# Fitting a nanobody to arsenate reductase

How can a binder grip a surface where charged helices border a largely hydrophobic strand? It must cover nonpolar atoms without leaving buried polar groups unpaired. That is the problem at this site on arsenate reductase from Uliginosibacterium sp. Every structure and binding effect here is computed rather than measured.

Target: MAMTTIYGIKNCDTMRKAFSWLDARRQSYTFIDFKKSPPSRQLLEEWLGRASWQQLINSKGTTWRKLPESDKLGLNSESACQLMLAHPSLIKRPILASGKAFVIGFDQAAYLSIFGDEDA

Starting nanobody: QVQLVESGGGLVQPGGSLRLSCAASGFTSSIKVMAWFRQAPGKEREGVSWLRLSDGSTTYVDSVKDRFTISRHNANNTVYLQMNMLKPEDTAIYYCAALKERRYGDTIVFPWYWGQGTQVTVSS

Modelled complex:
Amino acid sequence: MAMTTIYGIKNCDTMRKAFSWLDARRQSYTFIDFKKSPPSRQLLEEWLGRASWQQLINSKGTTWRKLPESDKLGLNSESACQLMLAHPSLIKRPILASGKAFVIGFDQAAYLSIFGDEDA
Amino acid sequence: QVQLVESGGGLVQPGGSLRLSCAASGFTSSIKVMAWFRQAPGKEREGVSWLRLSDGSTTYVDSVKDRFTISRHNANNTVYLQMNMLKPEDTAIYYCAALKERRYGDTIVFPWYWGQGTQVTVSS
């Protein structure tokens, strides 16, 4: 069984595209919904070891625009981690994690580059 | 492609220390992160520590903070994991991993490349 986890918010168009792509290629995965199971601090710290906070945070969305200006000034890895803990909807979605890759977003060519090889 | 070779594992008593090494060769210029993972018997592979090569920043899981130190030696493309105050719970196969970065528009893929692993056993 492949150890693939996909994170995000259910009922989002991009999430549905990712699920459909994975299902069509018969990939096994676990879905974790940010609304039901928000990421732990340790999980976010692991993600920040892989990617920068600028890559993880959706700064073009409504949640970001509604944040107080003081919360957005002088961000670093620690303060961004605290923002994502408080506001999981800031996190770009989907996030896919497996032994083969960590992926921010969905793109058919990107997923093909990961799952196009034979799984053993 | 990148090749990763771990060494330095072994048997040690609780409270002891080990230093793991990972030599990276091949196409190493595009590596963004070097990391250590471990897999204990009957458990899934889990992350231990990460080193971002661009700025040298390090990250540790809570269970190893203040006991393990990840570092690098630029001259020979080697990453180390210094493990102090070892506990039986640290017993696992330790894997070196390299993470690259590729962009597909707004989507970012970070593919992992893995070493073969080195056994660490902490027992009386």
């Amino acid at each position: 069984m492949a150890m693939t986890t996909i994170y995000g918010i259910k009922n989002c168009d991009t999430m549905r595209k990712a699920f459909s792509w994975l299902d069509a290629r018969r990939q096994s995965y676990t879905f974790i919904d940010f609304k039901k199971s928000p990421p732990s601090r340790q999980l976010l710290e692991e993600w920040l070891g892989r990617a920068s906070w600028q890559q993880l945070i959706n700064s073009k969305g409504t949640t970001w625009r509604k944040l107080p200006e003081s919360d957005k000034l002088g961000l670093n890895s620690e303060s961004a981690c605290q923002l994502m803990l408080a506001h999981p909807s800031l996190i770009k979605r989907p996030i896919l994690a497996s032994g083969k890759a960590f992926v921010i977003g969905f793109d058919q060519a990107a997923y093909l580059s990961i799952f196009g090889d034979e799984d053993a | 492609q990148v090749q990763l070779v771990e060494s330095g594992g072994g048997l040690v008593q609780p409270g002891g220390s080990l230093r793991l090494s990972c030599a990276a060769s091949g196409f190493t210029s595009s590596i963004k992160v070097m990391a250590w993972f471990r897999q204990a018997p009957g458990k899934e592979r889990e992350g231990v520590s990460w080193l971002r090569l661009s700025d040298g920043s390090t990250t540790y899981v809570d269970s190893v903070k203040d006991r393990f130190t990840i570092s690098r030696h630029n001259a020979n493309n080697t990453v180390y994991l210094q493990m102090n105050m070892l506990k039986p719970e640290d017993t696992a196969i330790y894997y070196c991993a390299a993470l690259k970065e590729r962009r597909y528009g707004d989507t970012i893929v970070f593919p992992w490349y893995w070493g073969q692993g080195t056994q660490v056993t902490v027992s009386s």

Each mutant is built on the reference, the best design so far. Numbering is sequential along each chain, and residues are the nanobody's unless marked as the target's.

## Glycine in place of Tyr104, leucine of Ile108, tyrosine of Phe110, proline of Trp112

Q: What do these changes in the CDR3 loop do?

A: The predicted effect is strongly negative, with no reliable placement on the target. Originally, residues 108, 110 and 112 form backbone hydrogen bonds with target Ile104, Phe102 and Lys100. Proline lacks an amide hydrogen and may disrupt this pairing.

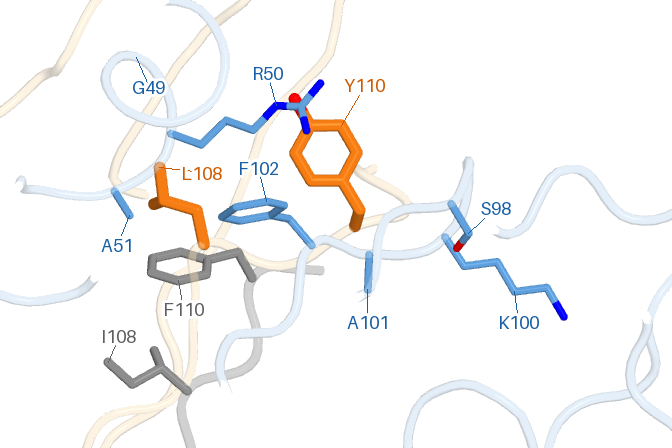
Tyr110 and Leu108 overlaid on the reference near target Arg50 and Phe102, with old side chains gray, new ones orange and target residues blue. Here and below, any dashes link polar atoms that lie close in one sampled model; the description keeps to bonds found in a majority of the models.

## Valine in place of Arg102, leucine of Tyr104

Q: How do two aliphatic replacements fare in CDR3?

A: This mutant badly underperforms in silico, and its binding mode is uncertain. Arg102 has no stable contact to lose, whereas Tyr104 lies against target Asp107, Ala109 and Ala110 and hydrogen-bonds to target Ser113. Losing tyrosine is the likelier cause.

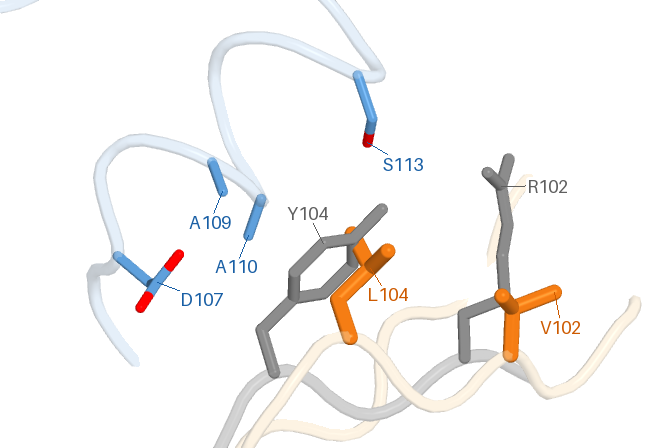
Leu104 and Val102 overlaid on the reference, with target Asp107, Ala109, Ala110 and Ser113.

## Isoleucine in place of Thr59, arginine of Glu101, glycine of Tyr104, aspartate of Ile108

Q: What follows from altering CDR2 and CDR3 together?

A: A large negative effect is predicted, without a dependable structure. Glu101 and Ile108 originally contact target Gln55. Aspartate may bring charge into a sheltered spot, while glycine removes the ring at 104.

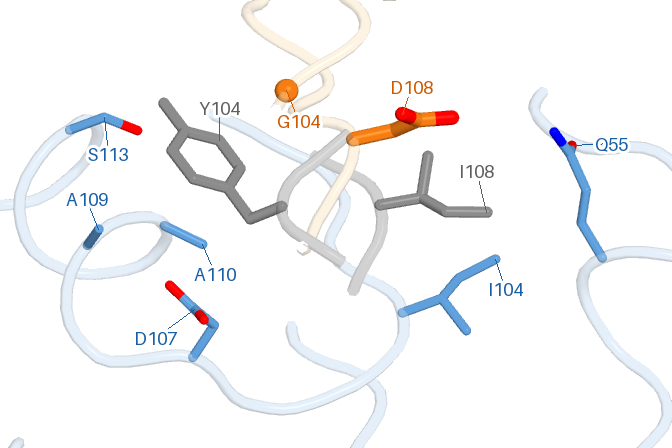
Asp108 and Gly104 overlaid on the reference near target Gln55, Ile104 and Ala110.

## Asparagine in place of Arg103, leucine of Tyr104, glycine of Asp106, tyrosine of Phe110

Q: How does CDR3 take this combination?

A: It underperforms severely in silico, leaving the complex unresolved. Arg103 and Asp106 only graze the target, so suspicion falls on losing Tyr104 or adding a hydroxyl beside nonpolar target Ala51, Phe102 and Ile104.

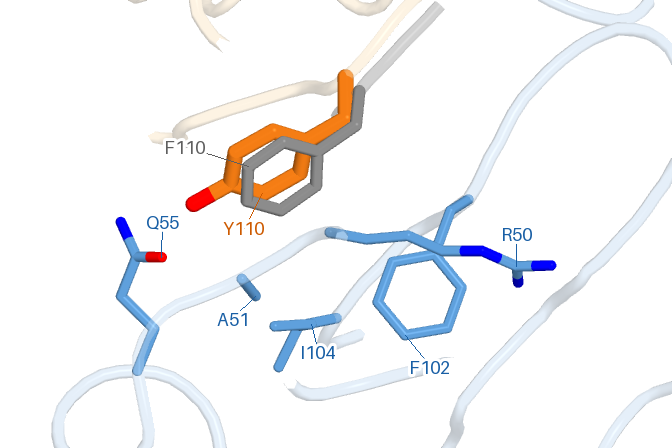
Tyr110 overlaid on the reference near target Ala51, Phe102 and Ile104.

## Tyrosine in place of Thr59, valine of Thr107, leucine of Phe110, isoleucine of Pro111

Q: What happens when these helix-facing and strand-facing residues change?

A: The predicted effect is positive, and this becomes the reference. Tyr59 hydrogen-bonds to target Glu45, which threonine merely rests against. Val107 loses a hydrogen bond but still covers target Gly105 through Asp107, and Leu110 keeps its backbone pairing. Ile111 settles against target Lys100 and Ala101, which proline hardly reaches. Valine and isoleucine favor extended strands, which may help, though no change is isolated.

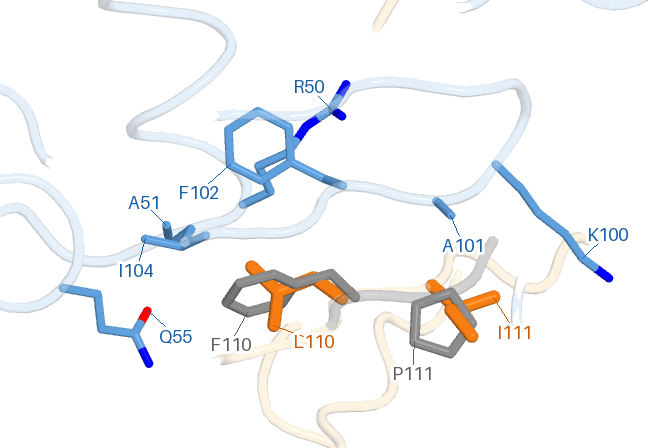
Leu110 and Ile111 beside target Ala51, Lys100, Ala101 and Phe102.

## Proline in place of Trp50, phenylalanine of Tyr104

Q: What comes of replacing two aromatic contact residues?

A: The predicted effect is roughly neutral, so the reference stays. In CDR2, proline still meets target Gly49. Phe104 preserves the ring's packing without the bond to target Ser113, suggesting that the ring matters more than its hydroxyl.

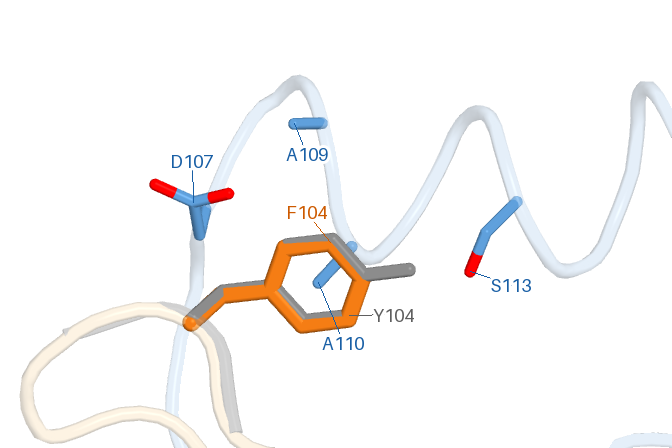
Phe104 beside target Asp107, Ala109, Ala110 and Ser113.

## Arginine in place of Leu99, isoleucine of Tyr104, proline of Leu110, phenylalanine of Tyr113

Q: How do these changes spanning CDR3 compare?

A: They underperform by a wide margin in silico, yielding no trustworthy arrangement. Leu99 normally touches target Arg50, which could repel another arginine. Proline may break the backbone bond to target Phe102, and position 104 again loses its ring.

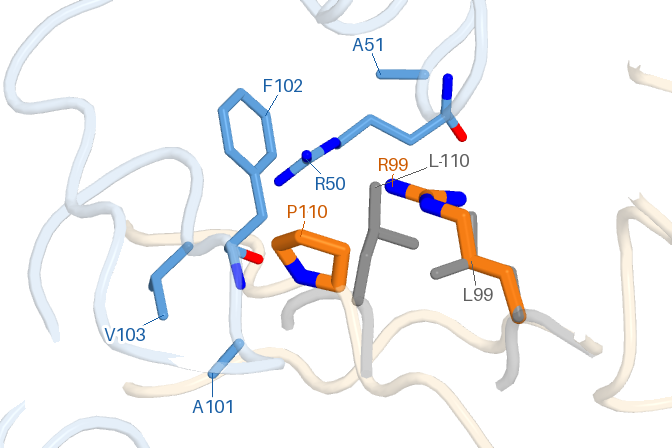
Pro110 and Arg99 overlaid on the reference near target Arg50 and Phe102.

## Glutamine in place of Glu101, alanine of Trp112

Q: What if CDR3 gives up a charge and a large ring?

A: The mutant outperforms the reference in silico, and both changes carry forward. Gln101 hydrogen-bonds to target Gln55, which glutamate only brushes in the reference; an amide can both donate and accept. Ala112 loses contact with target Arg50 but keeps the backbone bond to target Lys100, so bulk seems unnecessary there.

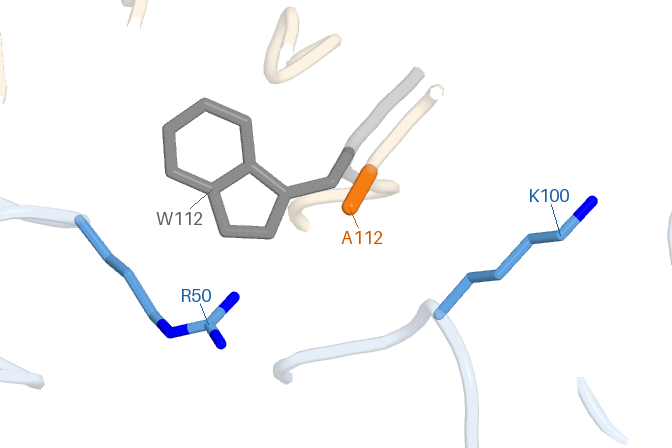
Ala112 with target Arg50 and Lys100.

## Phenylalanine in place of Trp50, glutamate of Arg52, tyrosine of Ile111, phenylalanine of Tyr113

Q: How does a CDR2 charge reversal fare alongside three aromatic replacements?

A: The predicted effect is sharply negative, despite a new hydrogen bond from Tyr111 to target Ser113. Phe50 retains tryptophan's contacts, but Glu52 loses target Ser52, and Gly47 loses its backbone bond to target Glu46. Added negative charge may suit this acidic helix poorly.

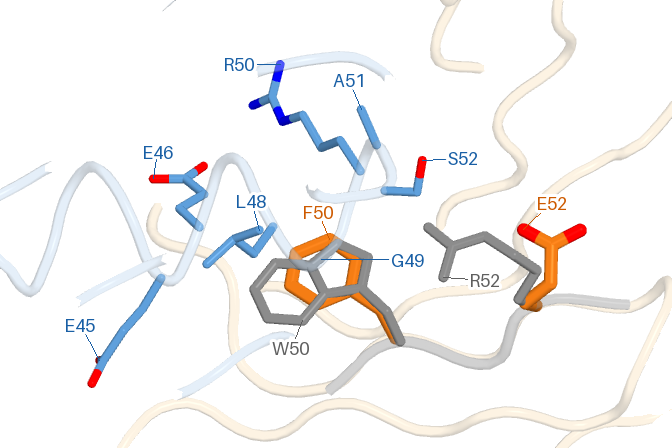
Phe50 and Glu52 with target Glu46, Gly49 and Ser52.

## Histidine in place of Tyr59, proline of Leu99, tyrosine of Asp106, phenylalanine of Ala112

Q: What do four cyclic side chains do in CDR2 and CDR3?

A: In silico they underperform heavily, with no convincing fit. Tyr59 by now spans target Glu45, Leu48, Gly49 and Ser77, which the smaller histidine may cover less well. Proline could also distort the base of CDR3.

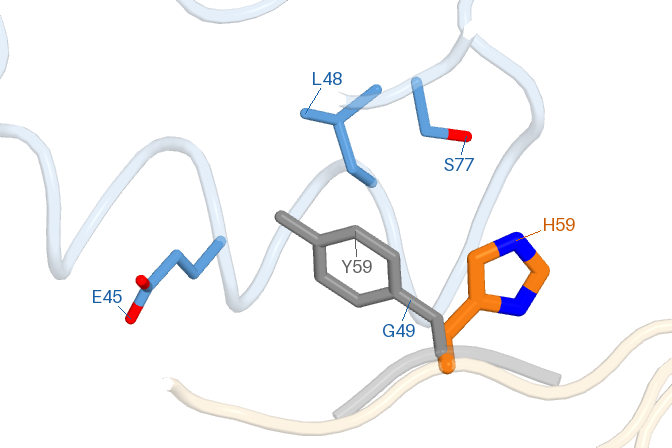
His59 overlaid on the reference near target Glu45, Leu48, Gly49 and Ser77.

## Glycine in place of Tyr59, phenylalanine of Leu99, lysines of Arg102 and Arg103

Q: What about glycine in CDR2 with milder CDR3 changes?

A: The predicted effect is strongly negative. Gly59 loses all of tyrosine's packing, and the salt bridge from Asp62 to target Arg41 disappears. Phe99 still meets target Arg50 and the replaced arginines are peripheral, so the missing tyrosine probably matters most.

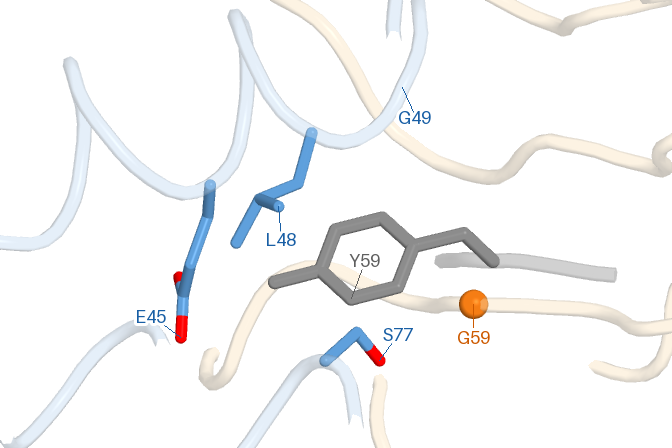
Gly59 with target Glu45, Leu48, Gly49 and Ser77.

## Glutamate in place of Asp106, proline of Ile108

Q: How does the middle of CDR3 respond?

A: This pair greatly underperforms in silico and cannot be placed reliably. Asp106 makes little contact, but Ile108 pairs its backbone with target Ile104. Proline's inability to donate a hydrogen bond is a plausible explanation.

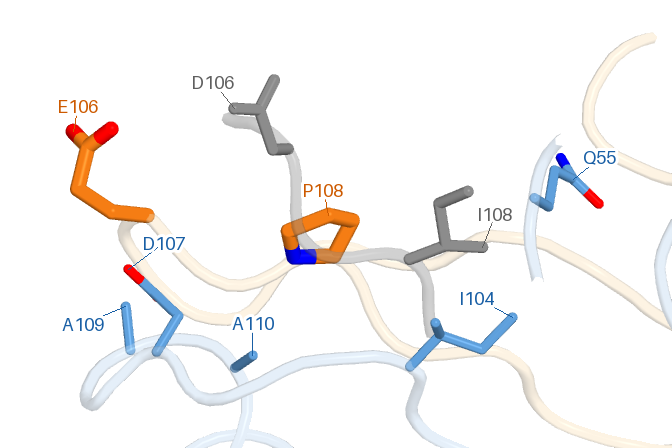
Pro108 and Glu106 overlaid on the reference near target Gln55, Ile104 and Asp107.

## Arginine in place of Val33, tryptophan of Ile108, phenylalanines of Leu110 and Tyr113

Q: What does extra bulk in CDR1 and CDR3 do?

A: Its predicted effect is negative. Arg33 hydrogen-bonds to the backbone of target Leu48 and Gly49, Phe110 reaches target Ile104, and strand pairing survives. However, Gly47 and Trp50 lose target Glu46, and Tyr59 loses its packing against target Glu45. Larger residues may shift the nanobody along the helix.

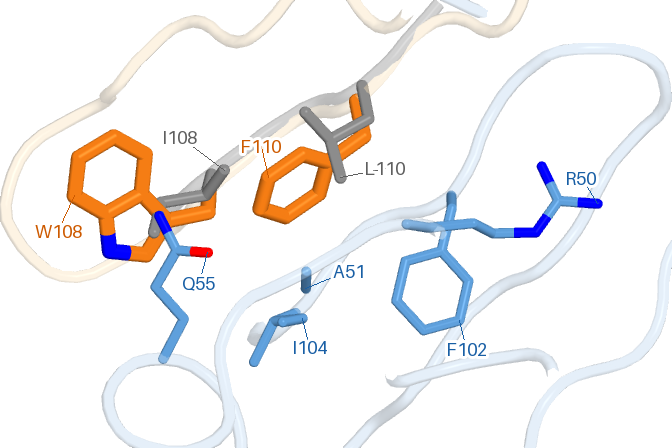
Phe110 and Trp108 beside target Ala51, Gln55, Phe102 and Ile104.

## Phenylalanine in place of Ile31, arginine of Lys100, serines of Arg103 and Gly105

Q: How do these peripheral CDR1 and CDR3 changes fare?

A: Together they outperform the reference in silico and are kept. None of the new residues steadily touches the target, and Arg103's faint contact with target Gln55 disappears. The contacts do not explain this gain.

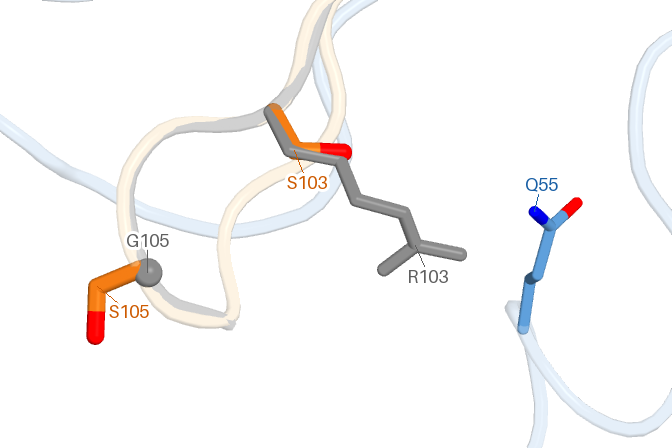
Ser103 and Ser105 with target Gln55.

## Serine in place of Leu99, histidine of Gln101, phenylalanine of Ile108, leucine of Ile111

Q: What results from exchanging these CDR3 contact residues?

A: A large negative effect is predicted, with no credible binding geometry. The replaced residues engage target Arg50, Gln55, Ala101 and Ile104. Changing both partners of target Gln55 may be costly, but the causes cannot be separated.

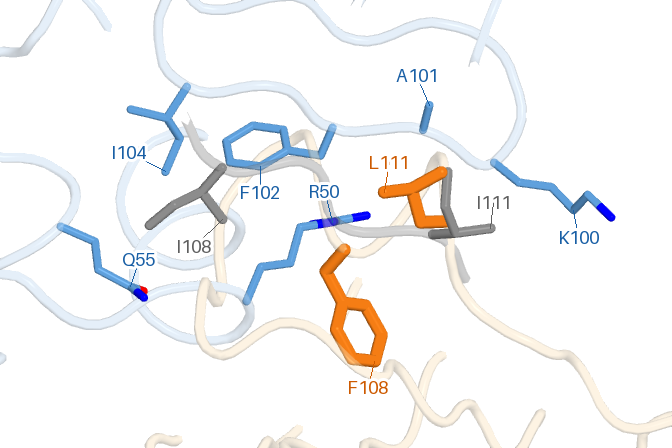
Leu111 and Phe108 overlaid on the reference near target Gln55, Ala101 and Ile104.

## What this target wants

The best design combines the three retained sets of changes and far outperforms the start in silico: QVQLVESGGGLVQPGGSLRLSCAASGFTSSFKVMAWFRQAPGKEREGVSWLRLSDGSTYYVDSVKDRFTISRHNANNTVYLQMNMLKPEDTAIYYCAALRQRSYSDVIVLIAYWGQGTQVTVSS

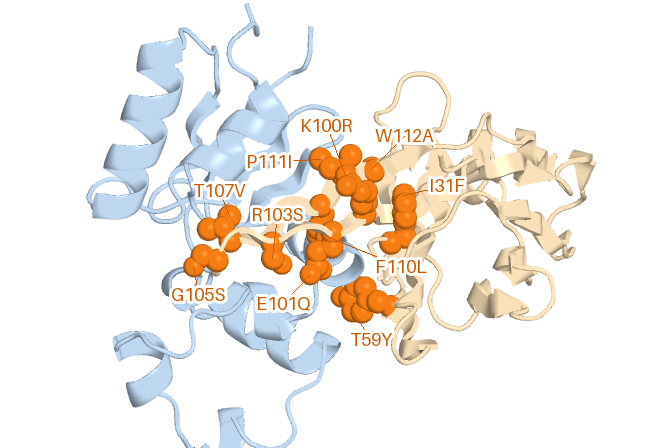
The final complex, with the target pale blue, the nanobody pale orange and changed side chains as orange spheres.

The predictions favor an extended CDR3 whose backbone at 108, 110 and 112 pairs with target Ile104, Phe102 and Lys100. Aliphatic residues suit positions 107 through 111, and alanine suffices at 112.

They also favor an aromatic ring at 104 over target Ala109 and Ala110, and tyrosine at 59 against the helix bearing target Glu45. Gln101 meets target Gln55, Leu99 meets target Arg50, and Arg52 meets target Ser52.

Designs fare worse in silico with proline at the paired positions, a nonaromatic residue at 104, smaller residues at 59, glutamate at 52 or aromatic bulk at 108. Because every mutant combines changes, these preferences remain inferences.